Building a nanobody against a bacterial Dps protein, one trial at a time

The target is Dps, a non-specific DNA-binding protein from bacteria, and the sequence used here may be one domain of it: MTTKNLIGLDKVASEAISVELNKLLANYQVLYMNTRGYHWNIKGEQFFELHVKFEEIYTDLQTKVDELAERILTVGHTPDHSFSRYLEQSEIKEHIQAYRGKECVSGLVEGFSILVKHQRSILEMAGESNDEGTAALMGDYIREQEKLLWMLNAYLH
The binder is a nanobody, a single antibody domain that meets its target mainly through three loops, CDR1, CDR2 and CDR3. This is the starting design: EVQLVESGGGLVQPGGSLRLSCAASGRTDSIYAVGWFRQAPGKGRELVASINTRSGSTYYPDSVEGRFTISRDNAKRMVYLQMNSLRAEDTAVYYCAALSSFFDSPFEIYWGQGTQVTVSS

Folding the sequences together gives this model.
């Protein structure tokens, strides 16, 4: 009983999951800012579709940032809330001075590939500790982002 | 499938105004954005306004900023372009274009047939 958190999960396992969720949150924040930069600065013939699609993508990322932060809170831990911490923890790097469609979309493919890989790892951890809520959240993100990667790659080619 | 029909084009004197309409039909629930393009003879198509149909965010290039206004009526499935202070260089065929969401359906641009706007004294 004393080894369980408020939602009935093992406290040690939930702490480990929260560490990984905070790293994921950091990656989301960096990719979000990169994608906002793409939306602001995109130039060229494909401006209309790319300007709009980058807005759609960062809006979705913003929603998921909140969901991740609230999951960290739900499992009993504190979401990181500083830019310096996000930059320190993120595998995704800031991508500046991307003004053309191929540069921007390639940055998204790289970023989402990192997210999908990390989310698969968290899903496995959550499964091992019976954290079905975290596993389901990761599964939904993975499914959506695999489809997005396919579509972004098709756009490049 | 989405179908777009433009209307409201015509002949107008410099300094005048026109309001273009874009009626959308078909599977409009997947539309994420609508834009207005124009094409003058011998030129490529140029975006002159866009609107995100979910958030209402708009975009205008410098050439029309302050003169053109895009708006929507989601209940009527209509998008409008109000064009004020028209100039001779605004003469073009104007096209309505729609984008579907990446997350919902195919992401091709759907085009209307175009409507002629002529600004001449």
């Amino acid at each position: 009983m004393t080894t369980k958190n408020l939602i009935g999960l093992d406290k040690v396992a939930s702490e480990a999951i929260s560490v990984e969720l905070n790293k994921l949150l950091a990656n989301y924040q960096v990719l979000y800012m990169n994608t906002r930069g793409y939306h602001w600065n995109i130039k060229g013939e494909q401006f209309f579709e790319l300007h709009v699609k980058f807005e759609e993508i960062y809006t979705d990322l913003q929603t998921k940032v909140d969901e991740l932060a609230e999951r960290i809170l739900t499992v009993g831990h504190t979401p990181d809330h500083s830019f310096s911490r996000y930059l320190e923890q993120s595998e995704i790097k800031e991508h500046i001075q991307a003004y053309r469609g191929k540069e921007c979309v390639s940055g998204l493919v790289e970023g989402f590939s990192i997210l999908v890989k990390h989310q698969r790892s968290i899903l496995e951890m959550a499964g091992e500790s019976n954290d079905e809520g975290t596993a389901a959240l990761m599964g939904d993100y993975i499914r959506e982002q695999e489809k997005l990667l396919w579509m972004l790659n098709a756009y490049l080619h | 499938e989405v179908q777009l029909v433009e209307s409201g084009g015509g002949l107008v004197q410099p300094g005048g105004s026109l309001r273009l309409s874009c009626a959308a039909s078909g599977r409009t629930d997947s539309i994420y954005a609508v834009g207005w393009f124009r094409q003058a003879p011998g030129k490529g198509r140029e975006l002159v306004a866009s609107i995100n149909t979910r958030s209402g965010s708009t975009y205008y290039p410098d050439s029309v900023e302050g003169r053109f206004t895009i708006s929507r009526d989601n209940a009527k499935r209509m998008v409008y372009l109000q064009m004020n202070s028209l100039r001779a260089e605004d003469t073009a065929v104007y096209y309505c274009a729609a984008l579907s969401s990446f997350f919902d359906s195919p992401f091709e641009i759907y085009w209307g047939q175009g409507t002629q706007v002529t600004v001449s004294s």

Everything reported below, structures and binding outcomes alike, is computed; nothing has been measured. Residues are numbered sequentially along each chain.

The site on Dps is mostly helical. One helical stretch offers Phe47, Phe48, Glu49, Val52, Lys53, Glu55, Glu56, Ile57 and Asp60; another adds Lys147, Leu148, Met151 and Tyr155, and a loop brings Ile42, Lys43 and Gly44. It is a greasy surface edged with charge. In the starting model, the binder's CDR3 does most of the work: Leu99 and Phe102 sit against hydrophobic target residues, while Ser101 hydrogen-bonds to Glu56. CDR1 and CDR2 help with Tyr32 and Tyr59.

Each trial edits the best design so far, the incumbent. Replacements carry forward only if predicted binding improves.

Trial 1 makes Phe102→Tyr/Phe107→Ile, both in CDR3. Binding with this pair is predicted to worsen. Phe102 had rested on the target's Lys53, Ile57, Leu148, Met151 and Leu152; Tyr102 keeps only a backbone hydrogen bond, now to Lys53. Ile107 holds Lys53 and adds Glu49. The lost hydrophobic packing at 102 is the likelier cost, though the two edits are not separated.

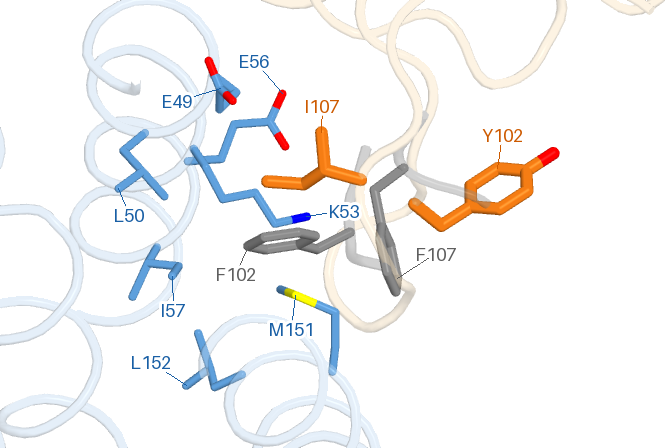
Phe102→Tyr and Phe107→Ile, with the old side chains in gray, the new ones in orange and target residues including Lys53, Ile57 and Met151 in blue. Dashes in these pictures mark polar contacts in a single prediction; the discussion ignores those that don't recur across predictions.

Trial 2 tests Ala97→Ile/Ser101→Tyr in CDR3. With these replacements, the binder is modelled to bind the target far less tightly. Ala97 had only grazed Phe48, while Ser101 hydrogen-bonded to Glu56. The new model gives no dependable placement, so there are no new contacts to read. Extra bulk at two snug positions may be the trouble.

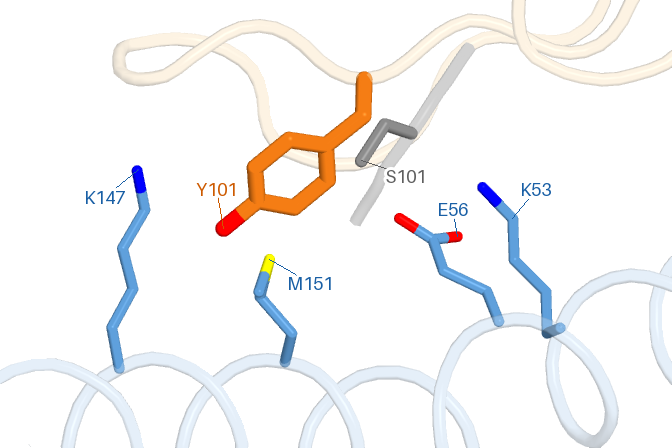
Ser101→Tyr laid onto the earlier design's pose, near target residues Lys53, Glu56, Lys147 and Met151.

Trial 3 brings Tyr32→Arg in CDR1 and Ser105→Glu in CDR3. Carrying Tyr32→Arg/Ser105→Glu, the binder is predicted to be improved in binding over the incumbent. Arg32 keeps the contact with Val52 but gives up the one with Glu56. Residue 105, previously idle, now forms a salt bridge with the target's Lys147 and a backbone hydrogen bond to Lys53. Opposite charges meeting at Lys147 plausibly help, but the edits came together. Both carry forward.

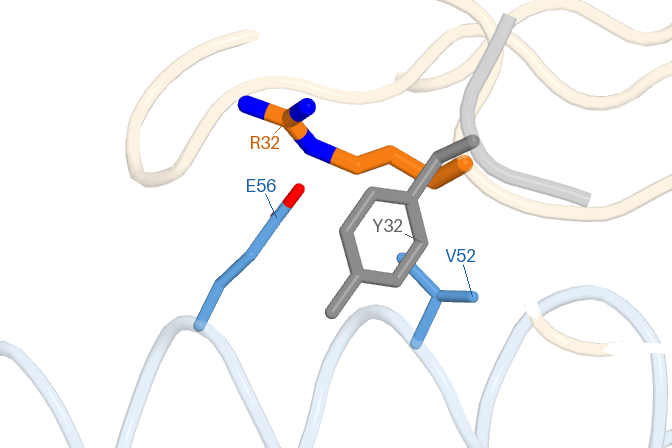
Tyr32→Arg beside target residues Val52 and Glu56, with the old binder laid onto the new pose.

Trial 4 replaces Tyr59→Lys in CDR2 and Ala98→Pro/Leu99→Ser in CDR3. Binding with this trio is predicted to worsen sharply. In the incumbent, Tyr59 leans on Lys43 and Phe47 while its side chain hydrogen-bonds to the backbone of Gly44, and Leu99 covers Phe48, Glu49 and Val52. None of this can be traced in the variant, whose pose is unreliable. Trading greasy Leu99 for small, polar serine probably hurts.

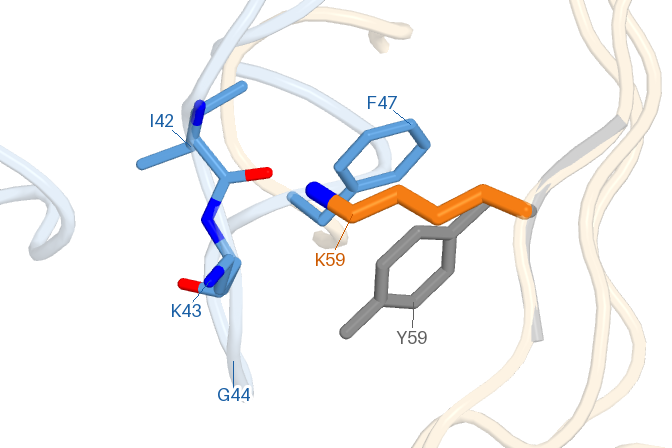
Tyr59→Lys laid onto the earlier design's pose, near target residues Ile42, Lys43, Gly44 and Phe47.

Trial 5 makes Arg32→Tyr, undoing an earlier change, together with Ser101→Trp. With Arg32→Tyr/Ser101→Trp, the binder is expected to bind the target much less tightly. Yet the new contacts look rich: Trp101 lies on Lys53, Met151, Leu152 and Tyr155, and Tyr32 touches Val52, Lys53 and Glu56. The whole pose shifts, however, and Ser101's hydrogen bonds to Lys53 and Glu56 are gone. A large aromatic in place of a small serine may force that shift.

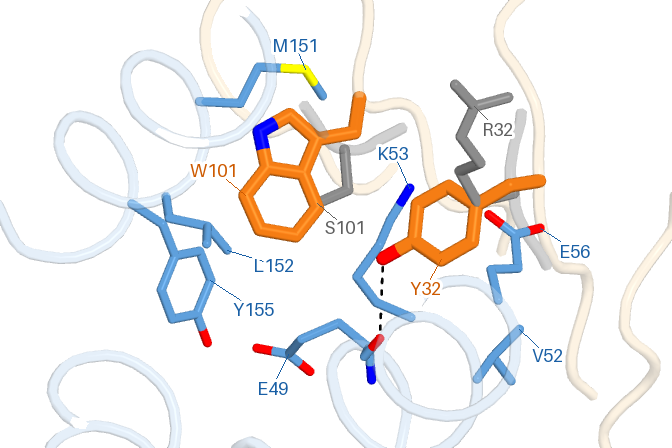
Ser101→Trp and Arg32→Tyr with the old binder laid onto the new pose, near target residues including Lys53, Glu56, Met151 and Tyr155.

Trial 6 changes three neighbours in CDR3: Phe103→Ser/Asp104→Glu/Glu105→Ala. Carrying them, the binder is predicted to be severely impaired in binding relative to the incumbent. Phe103 had packed against Glu56, Ile57, Asp60 and Leu148, and Glu105 had paired with Lys147. The variant has no trustworthy pose. Serine cannot supply the greasy surface of phenylalanine, nor alanine the charge of glutamate, which may explain the loss.

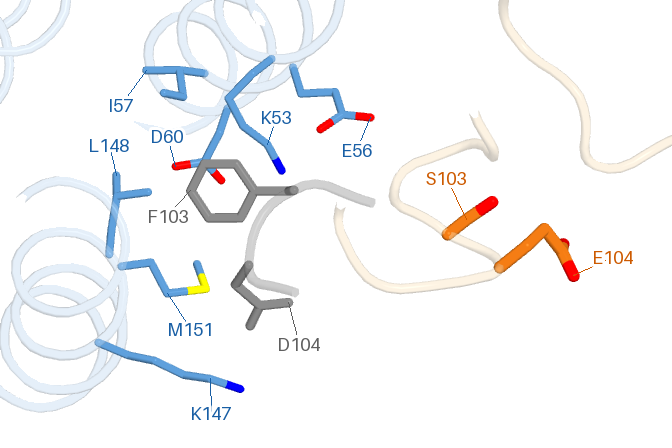
Phe103→Ser and Asp104→Glu laid onto the earlier design's pose, near target residues including Ile57, Asp60, Lys147 and Leu148.

Trial 7 combines Gly35→Leu in CDR1 with Phe102→Trp/Phe103→Leu in CDR3. Binding with these three is predicted to worsen greatly. Gly35 sits close to Phe48 with little contact, and Phe102 now reaches Lys53 and Glu56 only through backbone hydrogen bonds. The model cannot place the variant with confidence. Added bulk at 35 is one possible cause, but the trial cannot say which edit is to blame.

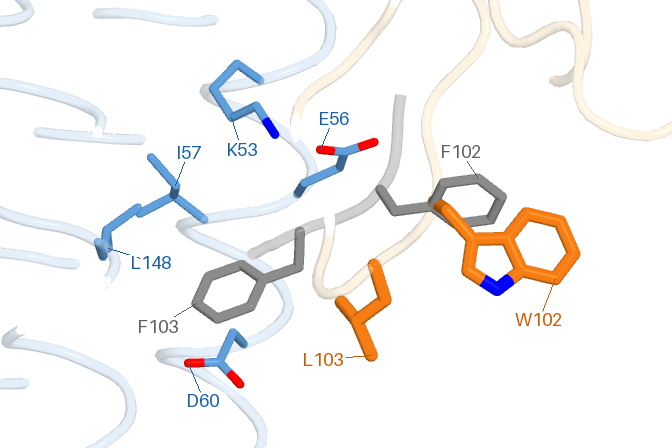
Phe103→Leu and Phe102→Trp laid onto the earlier design's pose, near target residues Lys53, Glu56, Ile57, Asp60 and Leu148.

Trial 8 pairs Tyr59→Arg with Ala97→Val. With this pair, the binder is predicted to bind the target less tightly. Val97 still meets Phe48, as alanine did. Arg59 stays on Phe47 but loses both Lys43 and the hydrogen bond to Gly44's backbone. Arginine's positive charge is a poor match for Lys43, a likely part of the cost.

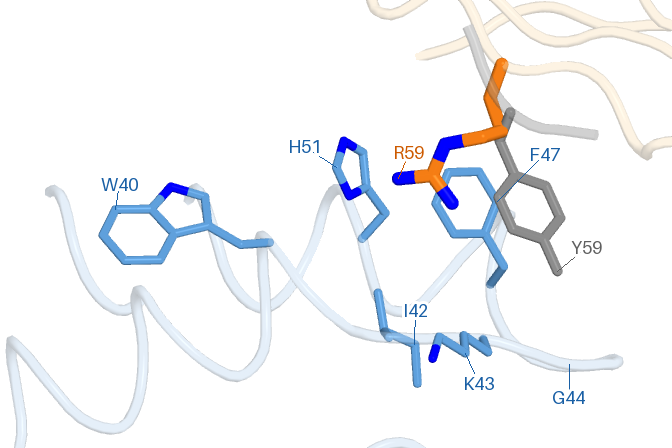
Tyr59→Arg near target residues including Lys43, Gly44 and Phe47.

Trial 9 makes Asn52→Arg in CDR2 and Ser101→Gly/Phe102→Leu in CDR3. Carrying these replacements, the binder is modelled as impaired in binding against the incumbent. Arg52 looks attractive by itself, with salt bridges to Glu55 and Glu56 and packing on Val52. But Arg32 loses Val52, Leu102 keeps only one of two backbone hydrogen bonds, and Gly101 touches nothing. With no side chain, glycine cannot replace serine's hydrogen bonds, which may outweigh the new charge pairs.

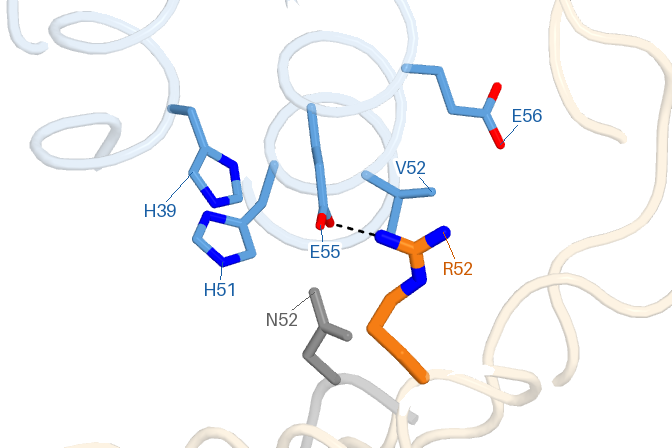
Asn52→Arg near target residues including Val52, Glu55 and Glu56.

Trial 10 tries Tyr59→Gly/Phe102→Ile. Binding with this pair is predicted to worsen by a wide margin. Ile102 gains packing on Lys53 and Glu56 but drops its backbone hydrogen bond to Lys53. Gly59 leaves Lys43, Phe47 and Gly44 without a partner, and having no side chain to offer there is the plainest explanation.

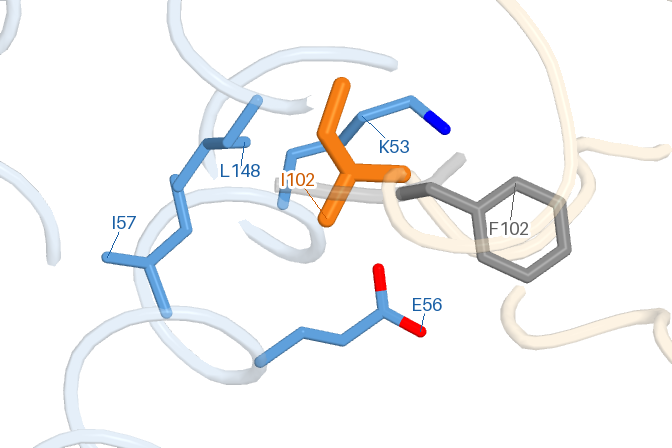
Phe102→Ile with the old binder laid onto the new pose, near target residues Lys53, Glu56, Ile57 and Leu148.

Trial 11 introduces Gly35→Tyr, Ser50→His in CDR2, and Asp104→Gln in CDR3. With all three, the binder is predicted to bind the target far less tightly. Ser50 had rested on Phe48, and Asp104 had used its backbone to hydrogen-bond to Lys147. No reliable pose emerges. Two larger side chains near Phe48 may crowd the interface.

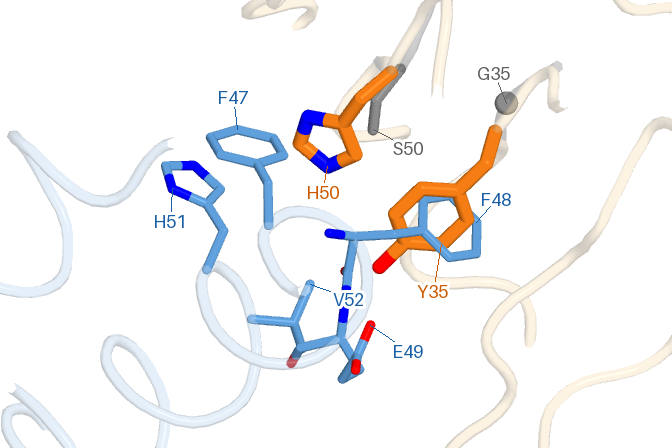
Ser50→His and Gly35→Tyr laid onto the earlier design's pose, near target residues including Phe47, Phe48 and Val52.

Trial 12 makes Tyr59→Phe/Leu99→Pro/Glu105→Asp. Carrying this trio, the binder is expected to be badly impaired in binding beside the incumbent. The edits look modest at 59 and 105, where ring and charge survive, but the model finds no convincing pose. Phenylalanine lacks the hydroxyl that could serve the Gly44 hydrogen bond, a plausible contributor; Leu99's packing is also at stake.

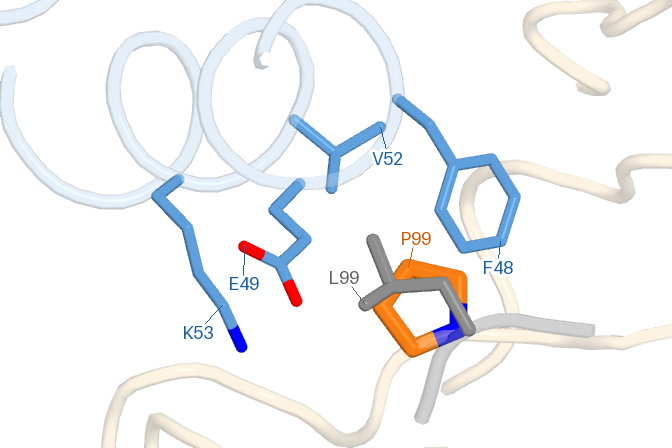
Leu99→Pro near target residues Phe48, Glu49, Val52 and Lys53.

Trial 13 replaces Leu99→Gly/Ser101→Asn. Binding with this pair is predicted to worsen drastically, again without a dependable pose. Glycine removes the whole side chain that had covered Phe48, Glu49 and Val52, probably a serious loss. Asn101 remains polar, but its own effect cannot be isolated.

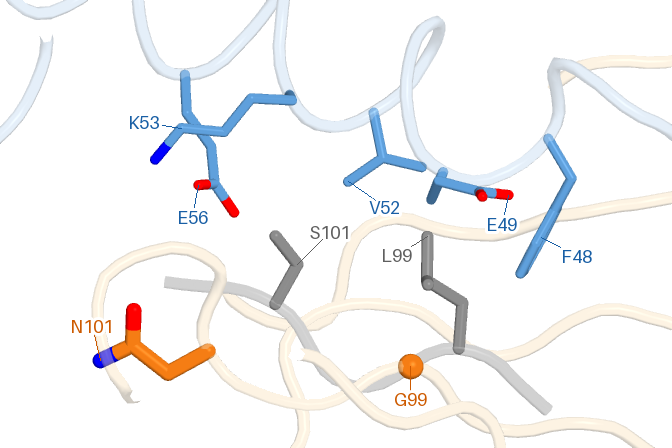
Ser101→Asn and Leu99→Gly near target residues Phe48, Glu49, Val52, Lys53 and Glu56.

Trial 14 makes Ala97→Gly/Phe103→Tyr. With these, the binder is predicted to bind the target less tightly. Gly97 only grazes Phe48. Tyr103 abandons Glu56, Ile57, Asp60 and Leu148 for faint contact with Lys147 and Met151, and that lost packing is the likely cost.

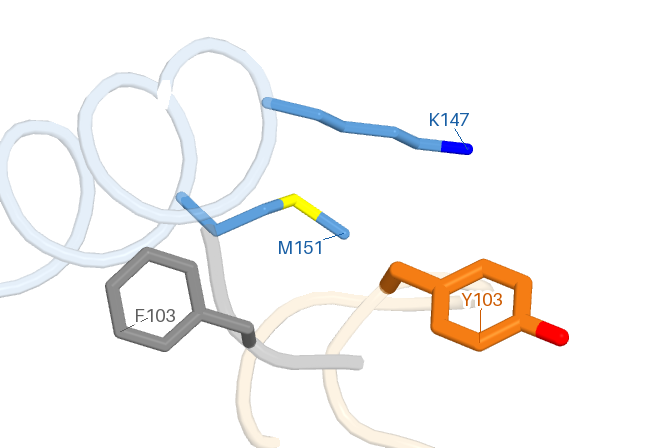
Phe103→Tyr with the old binder laid onto the new pose, near target residues Lys147 and Met151.

Trial 15 combines Val34→Met in CDR1 with Phe107→Arg in CDR3. Carrying them, the binder is predicted to be heavily impaired in binding relative to the incumbent. Val34 had only a slight contact with Phe48; Phe107 had packed on Glu49 and Tyr155. The variant's pose is unreliable. Swapping an aromatic for a charged chain may sacrifice packing, even with Glu49 nearby.

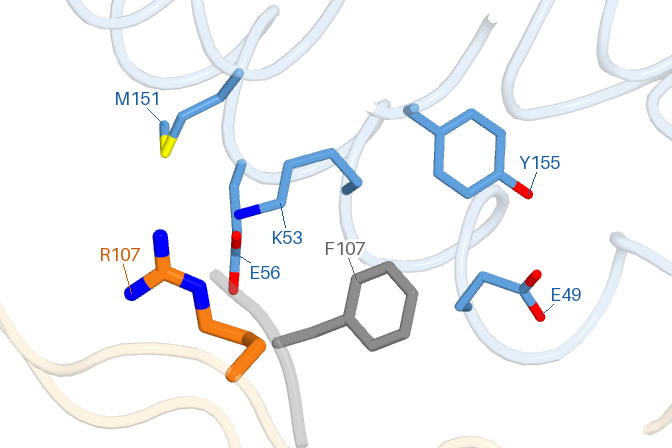
Phe107→Arg laid onto the earlier design's pose, near target residues including Glu49, Met151 and Tyr155.

Trial 16 makes Ser55→Thr in CDR2 and Ser100→Glu/Phe103→Leu in CDR3. Binding with this trio is predicted to improve. Leu103 keeps the backbone hydrogen bonds to Lys53 and Glu56 and the packing on Glu56, Ile57 and Asp60, giving up only Leu148. Thr55 and Glu100 make no steady contact, and Ser101 loses its hydrogen bond to Lys53. The contacts therefore do not explain the gain. All three replacements carry forward.

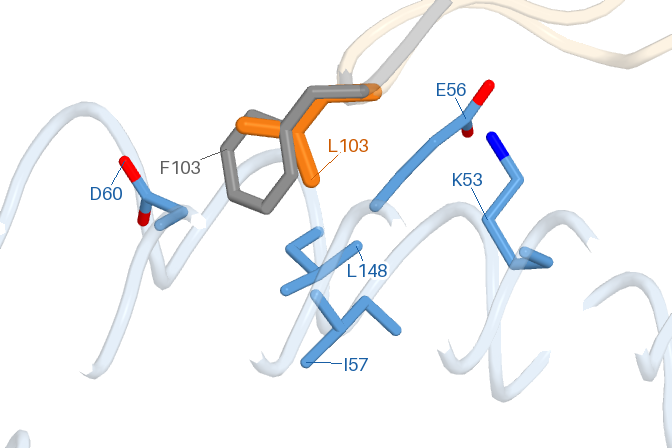
Phe103→Leu near target residues Lys53, Glu56, Ile57, Asp60 and Leu148.

Trial 17 tests Gly35→Val/Tyr59→Ile/Ser101→Arg. With these replacements, the binder is modelled to bind the target far less tightly, and its pose cannot be trusted. Isoleucine is greasy enough for Phe47 but cannot form Tyr59's hydrogen bond to Gly44, one likely loss among three simultaneous changes.

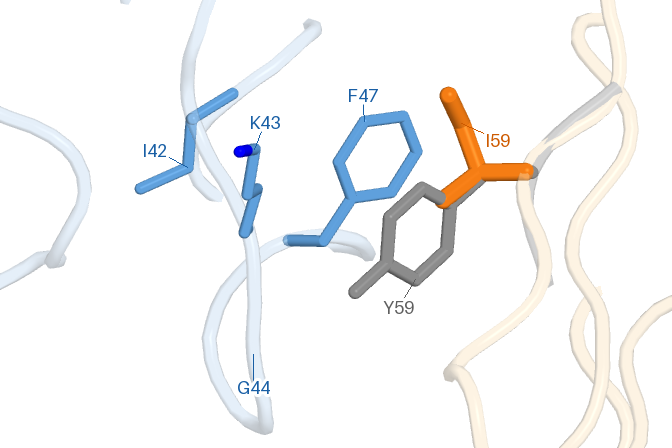
Tyr59→Ile laid onto the earlier design's pose, near target residues Ile42, Lys43, Gly44 and Phe47.

The best design overall is therefore the one from trial 16, predicted to bind far better than the start. It carries Tyr32→Arg, Ser55→Thr, Ser100→Glu, Phe103→Leu and Ser105→Glu: EVQLVESGGGLVQPGGSLRLSCAASGRTDSIRAVGWFRQAPGKGRELVASINTRTGSTYYPDSVEGRFTISRDNAKRMVYLQMNSLRAEDTAVYYCAALESFLDEPFEIYWGQGTQVTVSS

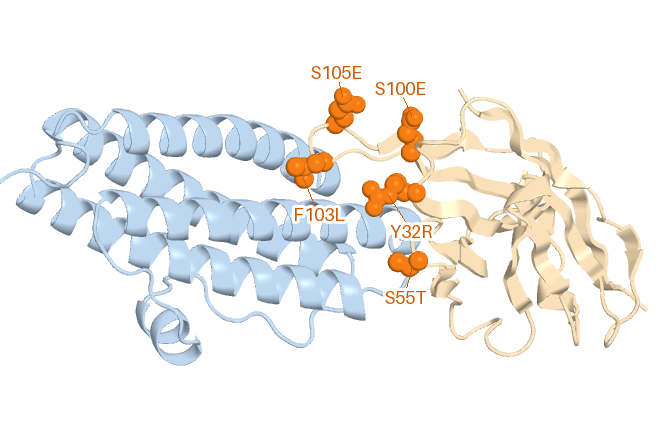
The whole final complex, with the target in pale blue, the binder in pale orange and the side chains that differ from the start as orange spheres.

What does this target want from a binder? The predictions favor a greasy centre with polar and charged contacts around it. At 99, leucine covers Phe48, Glu49 and Val52; serine, proline and glycine all appear in failed combinations. At 59, tyrosine both packs and hydrogen-bonds, and lysine, arginine, glycine, phenylalanine and isoleucine all accompany losses. Position 103 favors a hydrophobic side chain: leucine features in the best design, though it also appears in a failed trio, so its neighbours matter.

Small residues seem to suit 35 and 101. Every larger replacement tried there came with a loss, and so did glycine at 101, where serine's hydrogen bond to Glu56 persists. Phenylalanine remains the favored choice at 102 and 107, though no trial tests either alone.

Charge should match the surface. In the final model, Arg32 pairs with Glu55 and Glu56. Glu105 arrived with a salt bridge to Lys147, but the final model shows only its backbone hydrogen bond to Lys53, so that lesson is tentative. Trial 9 adds a caution: new salt bridges do not guarantee better predicted binding when other contacts disappear. Because the edits always came in groups, these are preferences to test one at a time, not rules.